The target is large ribosomal subunit protein uL22 from Syntrophus aciditrophicus. Its site combines an exposed strand with a neighbouring helix, where small side chains sit among lysines and arginines.

Target sequence: MEAKATAKYIRISPQKARLVVDLIRGKKVDDAREILNYSRKRSGQIVGKVLKSAFANAVQNPNIDEKILFVKEIFVDQGPSMKRWRARAQGRAASIKKRMSHITVILDEK

Starting design, a 69-residue minibinder: QEEMMEFGERGGMIIEFPIQGRIFPVPIPLPNDDGDDDDDHHHHHDEEDDALIERAAQYAQQIVQLQNQ

Predicted structure:
Amino acid sequence: MEAKATAKYIRISPQKARLVVDLIRGKKVDDAREILNYSRKRSGQIVGKVLKSAFANAVQNPNIDEKILFVKEIFVDQGPSMKRWRARAQGRAASIKKRMSHITVILDEK
Amino acid sequence: QEEMMEFGERGGMIIEFPIQGRIFPVPIPLPNDDGDDDDDHHHHHDEEDDALIERAAQYAQQIVQLQNQ
């Protein structure tokens, strides 16, 4: 039984998000939660909420054994870039685009 | 879609719950990332977000079950 959650439009670069995501790929949910709790970074808090969302979806099925849930798949997609709004209105400080990420967590038993 | 992207631009995110081919988008506010108070105190706000996430998952599942009959 797979349970999935996707968080979209997150103001974090995909490169930074992938550093955290790679730490918990393949881990049991309990272990992944612990790893993210030791990370005091905002990226760890964000990934933790996505993990919690997938877990909450999974436990809606009462037949799920929470102790054997693990991160079957987790990945980061690049979201839309925040283009500069009107360079003439903001000046040239908007030369750097703000990037967004989408993070997908898939949990499964076994 | 433009409203979801603007919500993310303000520091939140949109959680999507795909249940049986349906997608249930749930806006989740994120902690302030202005950087003016980056200390270790975060136990108070995490509980509220966790409760919101759990209720949203329950609500989305109930809607799917009712519509499938």
């Amino acid at each position: 039984m797979e349970a999935k959650a996707t968080a979209k439009y997150i103001r974090i670069s995909p490169q930074k998000a992938r550093l955290v995501v790679d730490l918990i790929r393949g881990k049991k949910v309990d272990d992944a939660r612990e790893i993210l709790n030791y990370s005091r970074k905002r990226s760890g808090q964000i990934v933790g909420k996505v993990l919690k969302s997938a877990f909450a979806n999974a436990v809606q099925n009462p037949n799920i054994d929470e102790k054997i849930l693990f991160v079957k798949e987790i990945f980061v997609d690049q979201g839309p870039s925040m283009k500069r709004w009107r360079a003439r209105a903001q000046g040239r400080a908007a030369s750097i685009k703000k990037r967004m990420s989408h993070i997908t967590v898939i949990l499964d038993e076994k | 879609q433009e409203e979801m992207m603007e919500f993310g631009e303000r520091g939140g995110m949109i959680i999507e719950f795909p249940i049986q081919g349906r997608i249930f988008p749930v806006p989740i506010p994120l902690p302030n990332d202005d950087g003016d108070d980056d200390d270790d105190h975060h136990h108070h706000h995490d509980e509220e977000d966790d409760a919101l996430i759990e209720r949203a998952a329950q609500y989305a599942q109930q809607i799917v079950q009712l519509q499938n009959q």

The binder's strand pairs with target Thr6 and Lys8, its first helix meets target Tyr9, and its second helix runs along the target helix from Lys49 to Gln60. All structures and outcomes here come from computational predictions of the interface, not from measurements.

## Round 1

Q: What does E16R+E54R do?

A: It is a predicted loss. Binder Glu16, on the strand, and Glu54, on the second helix, form salt bridges with target Lys8 and Lys52. With arginines there, the binder cannot be placed reliably, plausibly because positive charges now face each other.

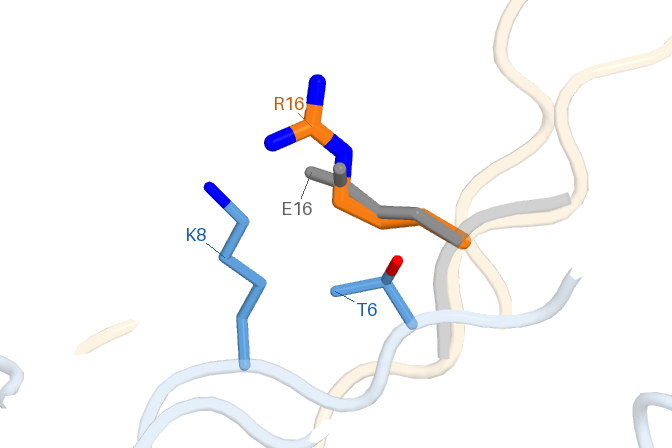
E16R beside target Thr6 and Lys8, with the old side chain gray, the new one orange and target residues blue. In every panel, a dashed line is a polar contact in that particular model; the description keeps to bonds found in a majority of the models.

## Round 2

Q: How does D33Q+E54Q fare?

A: It is predicted to be neutral. Binder loop position 33 only grazes the target before and after. Gln54 gives up the packing and salt bridge with target Lys52, suggesting that this pairing is dispensable.

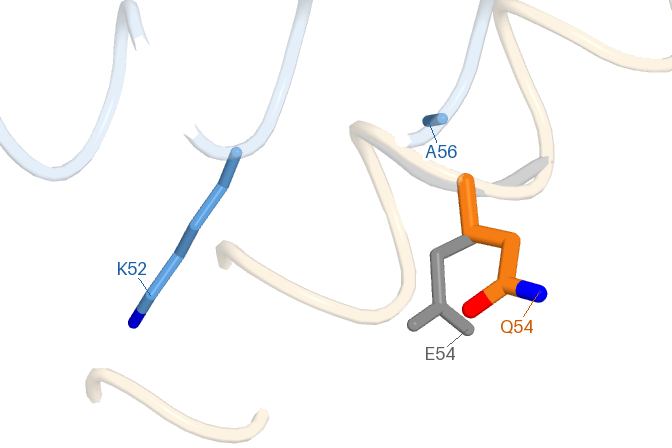
E54Q with target Lys52 and Ala56.

## Round 3

Q: What follows from L30A+A57Q?

A: The prediction is about level. Shortening binder loop residue Leu30 removes packing against target Ile46 and Lys49. On the second helix, Gln57 trades contact with target Ala56 for hydrogen bonds to Asn57 and Gln60. The effects may cancel.

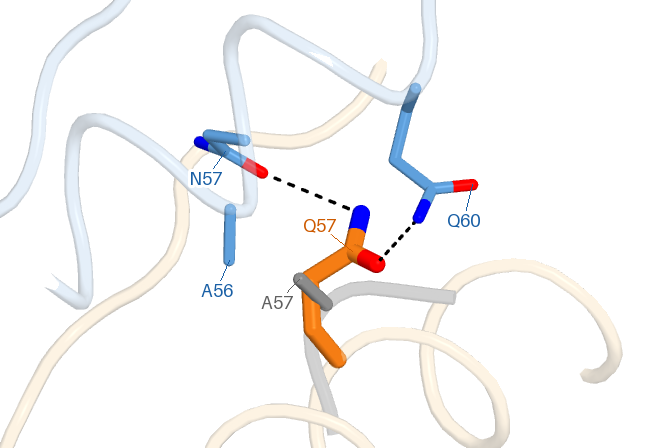
A57Q with target Ala56, Asn57 and Gln60.

## Round 4

Q: What happens with M4V+E16I?

A: The predicted loss is large. Binder Met4 ordinarily rests against target Tyr9, while Glu16 bonds to the Thr6 backbone and pairs with the charge of Lys8. The variant has no dependable pose. Losing that salt bridge is a plausible cause, though the shorter Val4 may contribute.

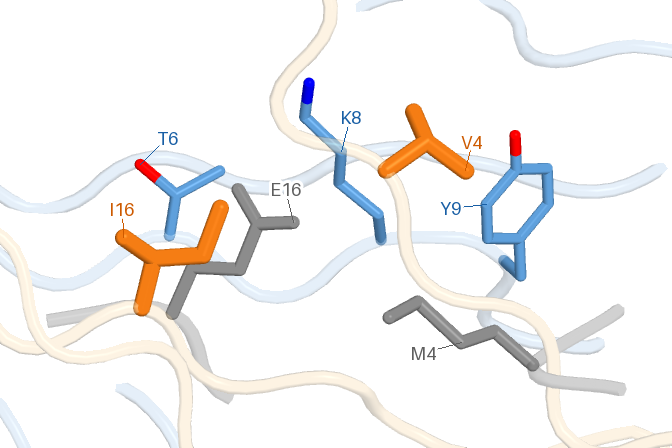
M4V+E16I with target Thr6, Lys8 and Tyr9.

## Round 5

Q: How does I15F+E54Q compare?

A: It comes out behind in the prediction, with no settled placement. Binder Ile15, on the strand, fits against target Ala7 and Ser53. Since removing Glu54's salt bridge is tolerated in round 2, suspicion falls on the bulk of phenylalanine.

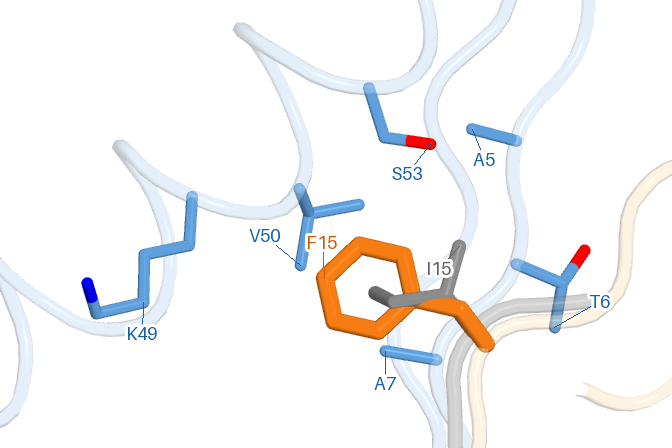
I15F with target residues including Ala7, Val50 and Ser53.

## Round 6

Q: What does H41F do alone?

A: It is neutral in the prediction. Binder His41, on the second helix, has no consistent partner, whereas Phe41 makes a backbone hydrogen bond with target Arg40 and lies against Arg42 and Gln45. These extra contacts bring no evident benefit.

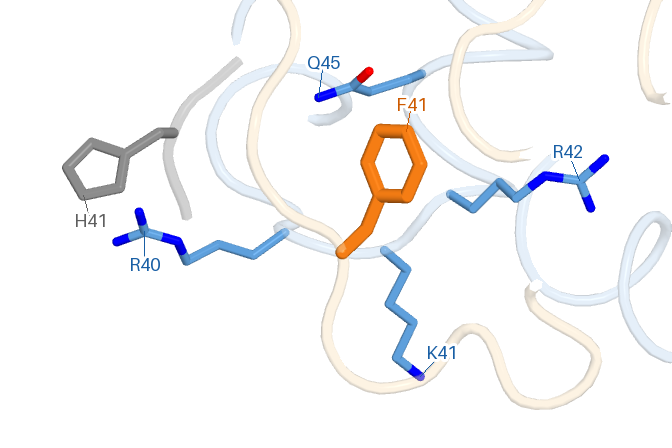
H41F with target Arg40, Arg42 and Gln45, the old binder overlaid on the new pose.

## Round 7

Q: What is the effect of Q61H?

A: It brings a predicted gain and becomes the running best. On the binder's second helix, His61 keeps glutamine's packing against target Gln60 and adds a hydrogen bond to Asn57. A rigid, polar ring seems to suit these two amides.

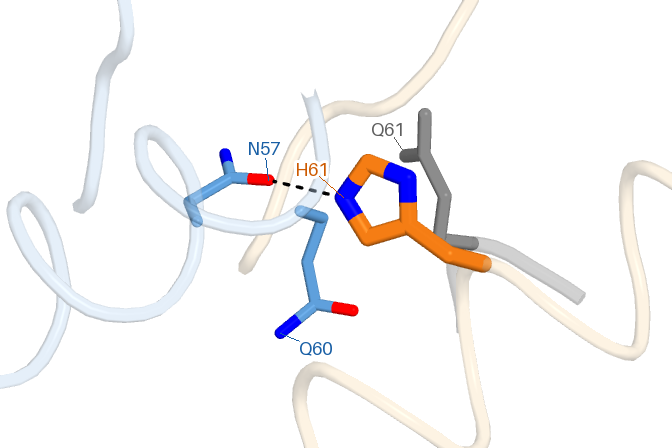
Q61H with target Asn57 and Gln60.

## Round 8

Q: How does M4I+I15Y fare?

A: It is predicted to be strongly deleterious. Binder Met4 had covered target Tyr9, and Ile15 had met Ala7 and Ser53, but now no reliable complex emerges. As in round 5, a ring at position 15 may crowd the interface, although Ile4 could share the blame.

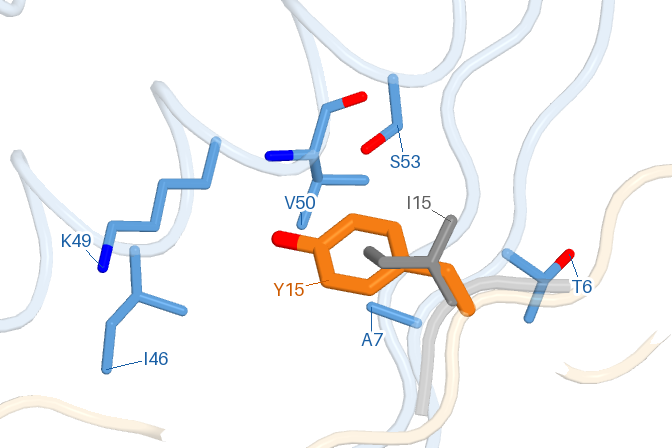
I15Y with target residues including Ala7, Val50 and Ser53.

## Round 9

Q: What comes of M4F+P18D?

A: The pair comes out ahead in the prediction, and both edits join Q61H. Binder Phe4 retains contact with target Tyr9, now between two aromatic residues. On the strand, Asp18 still lies against target Lys4 and adds a hydrogen bond to Asn57 involving the backbone. Replacing proline also frees a backbone NH and puts negative charge near the lysine. Either edit could be responsible.

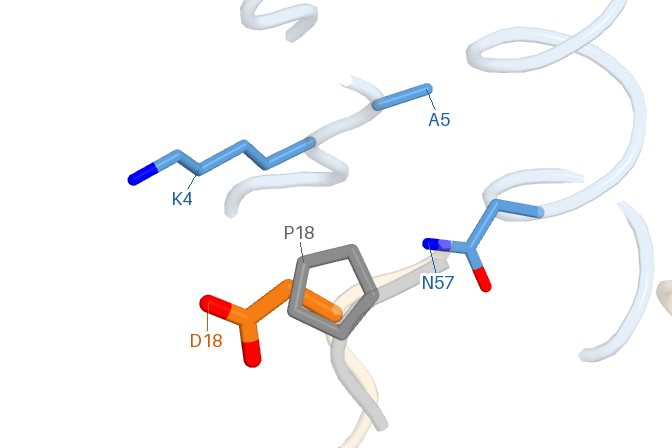
P18D with target Lys4, Ala5 and Asn57.

## Round 10

Q: What does D33Q+A57T do?

A: The result is a predicted loss. In the running best, binder Asp33 forms a salt bridge with target Arg11, which glutamine cannot keep. Thr57 reaches beyond target Ala56 to Asn57 and Gln60, but its branched side chain is less suited to a helix. Both are possible costs.

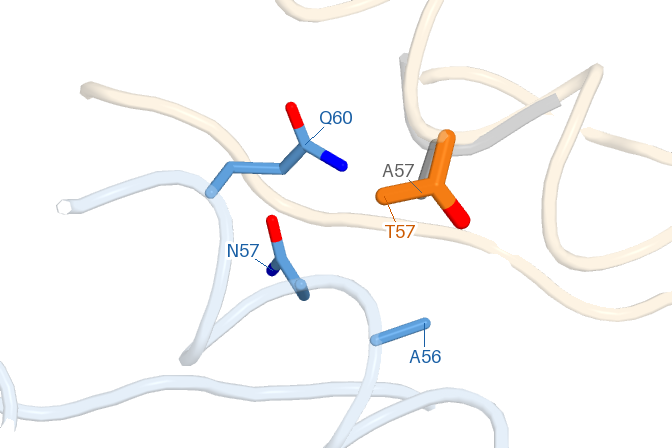
A57T with target Ala56, Asn57 and Gln60.

## Round 11

Q: How does E9D+I14P compare?

A: It falls far behind in the prediction, and its pose is uncertain. Binder Ile14 pairs its backbone with target Lys8 and touches Tyr9; proline lacks a backbone NH and probably disrupts the strand. On the first helix, Glu9 bonds to target Arg11 and lies against Met82 and Met100, which a shorter aspartate may struggle to reach.

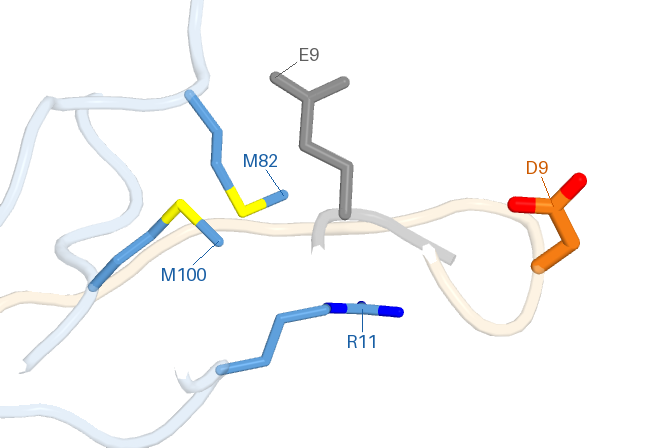
E9D with target Arg11, Met82 and Met100, the variant overlaid on the earlier pose.

## Round 12

Q: What happens with G11W?

A: It is predicted to be deleterious. Binder Gly11, in the loop before the strand, brushes target Arg11 and Arg42, while tryptophan finds no lasting partner. Binder Met5 also loses target Tyr9, and Glu9 loses Met100, suggesting that the altered loop shifts the first helix.

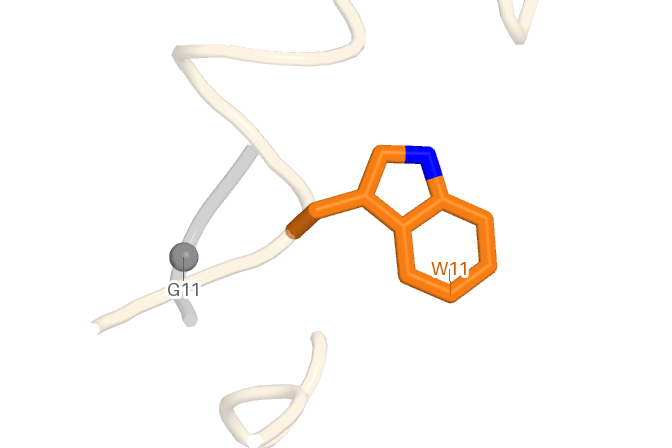
G11W, the old binder overlaid on the new pose, with no target residue close enough to draw.

## Round 13

Q: What follows from I15T+E54P?

A: A large predicted loss follows, with no trustworthy pose. Threonine puts a smaller, polar group where binder Ile15 meets target Ala7 and Ser53. Binder Glu54 only skims target Ala56 at this stage, but proline could distort its helix. The two effects cannot be separated.

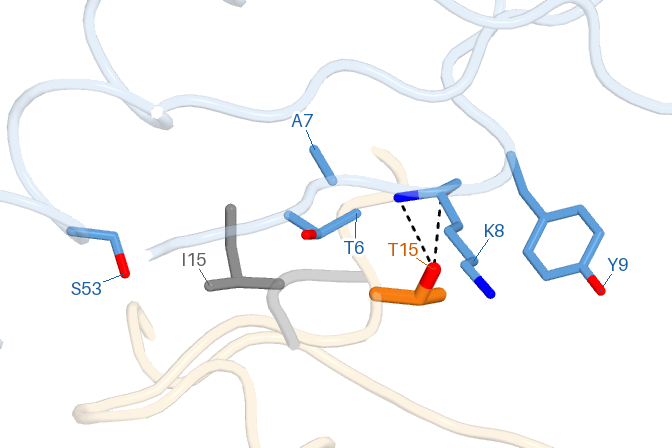
I15T with target residues including Ala7 and Ser53.

## Round 14

Q: What is the effect of I19V?

A: It is predicted to be beneficial and is carried forward. Both side chains at this binder strand position make only glancing contact with target Asn57. Elsewhere, binder Ala57 gains packing against target Gln60. The second helix may settle differently, but the local contacts do not explain the gain.

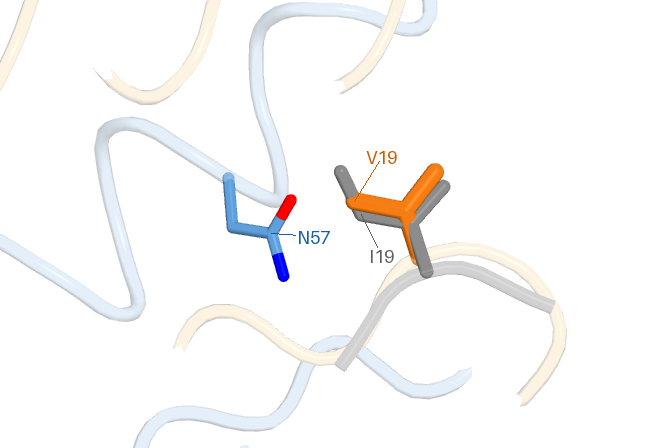
I19V with target Asn57.

## Round 15

Q: How does G12A fare?

A: It comes out behind in the prediction. This binder loop position hardly meets target Tyr9 in either form. Binder Pro31 gains target Gln45, but Glu9 loses Met100 and Leu30 loses Lys49. Together with round 12, this suggests that the loop depends on glycine's flexibility.

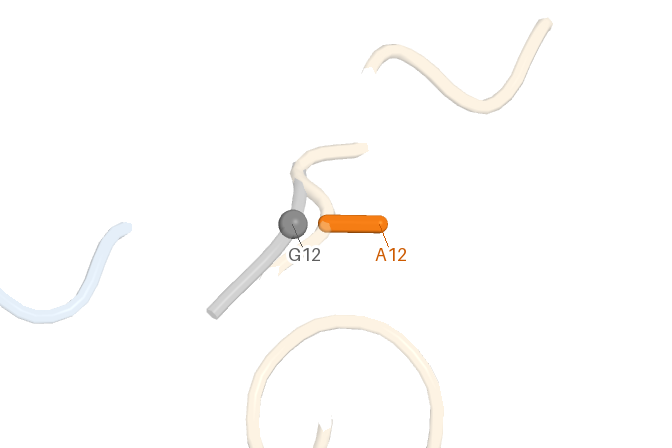
G12A, with no target residue close enough to draw.

## Round 16

Q: What comes of D40Q+D49I?

A: The pair gives a predicted gain and enters the running best. These second-helix edits surrender salt bridges to target Arg40 and Lys49, respectively. Binder Gln40 has no stable contact, while Ile49 still lies against Lys49, which gains binder Ile53 and loses Leu30 as neighbours. Hydrophobic packing along the lysine's carbon chain may help, but neither edit is tested alone.

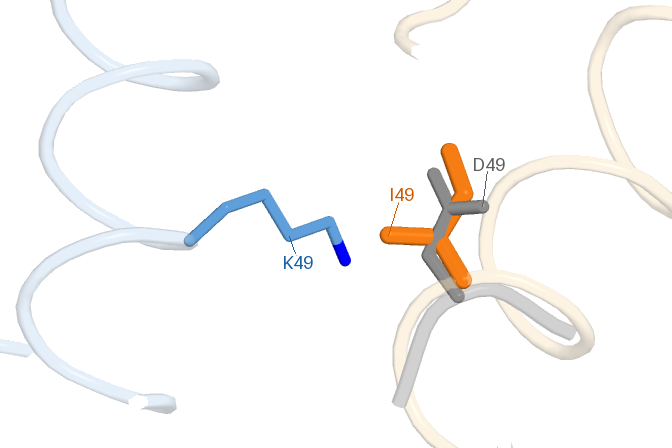
D49I with target Lys49.

## Round 17

Q: What does D39K+H41F do?

A: It is predicted to be neutral, so the running best stands. Neither of these second-helix binder positions holds a consistent target contact before or after, which may explain their tolerance.

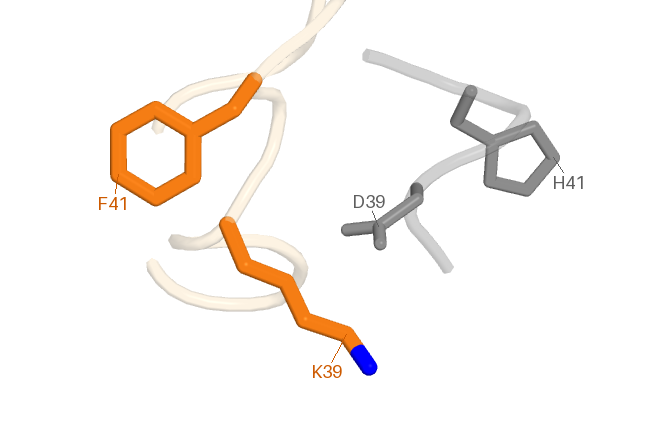
D39K+H41F, the old binder overlaid on the new pose, with no target residue close enough to draw.

## What this target wants

The best design carries M4F+P18D+I19V+D40Q+D49I+Q61H. It comes out far ahead of the start in the prediction, with a confidently modelled interface.

Final sequence: QEEFMEFGERGGMIIEFDVQGRIFPVPIPLPNDDGDDDDQHHHHHDEEIDALIERAAQYAHQIVQLQNQ

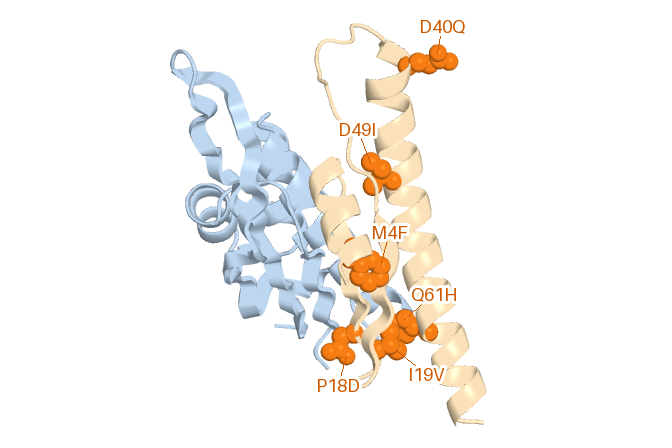
The final complex, with the target pale blue, the binder pale orange and side chains that differ from the start as orange spheres.

The predictions favor a binder strand whose positions 14, 16 and 18 pair with the backbone of target Lys8, Thr6 and Lys4. Its preferred side chains are isoleucine at 15, against target Ala7 and Ser53, acids at 16 and 18 near the lysines, and valine at 19. Binder Met13 and Phe17 add hydrophobic contact with the target helix. On the first helix, Phe4 and Met5 cover target Tyr9, while Glu9 reaches Arg11, Met82 and Met100.

On the second helix, the favored design surrounds target Lys49 and Lys52 with hydrophobic Ile49 and Ile53 and acidic Asp46, Asp50 and Glu54. Binder His61 supplies a polar ring for target Asn57 and Gln60.

The predictions argue against replacing binder Gly11 or Gly12. Less certainly, because the evidence comes from paired edits, they also disfavor aromatic or polar residues at 15, losing the acid at 16, and proline at 14 or 54.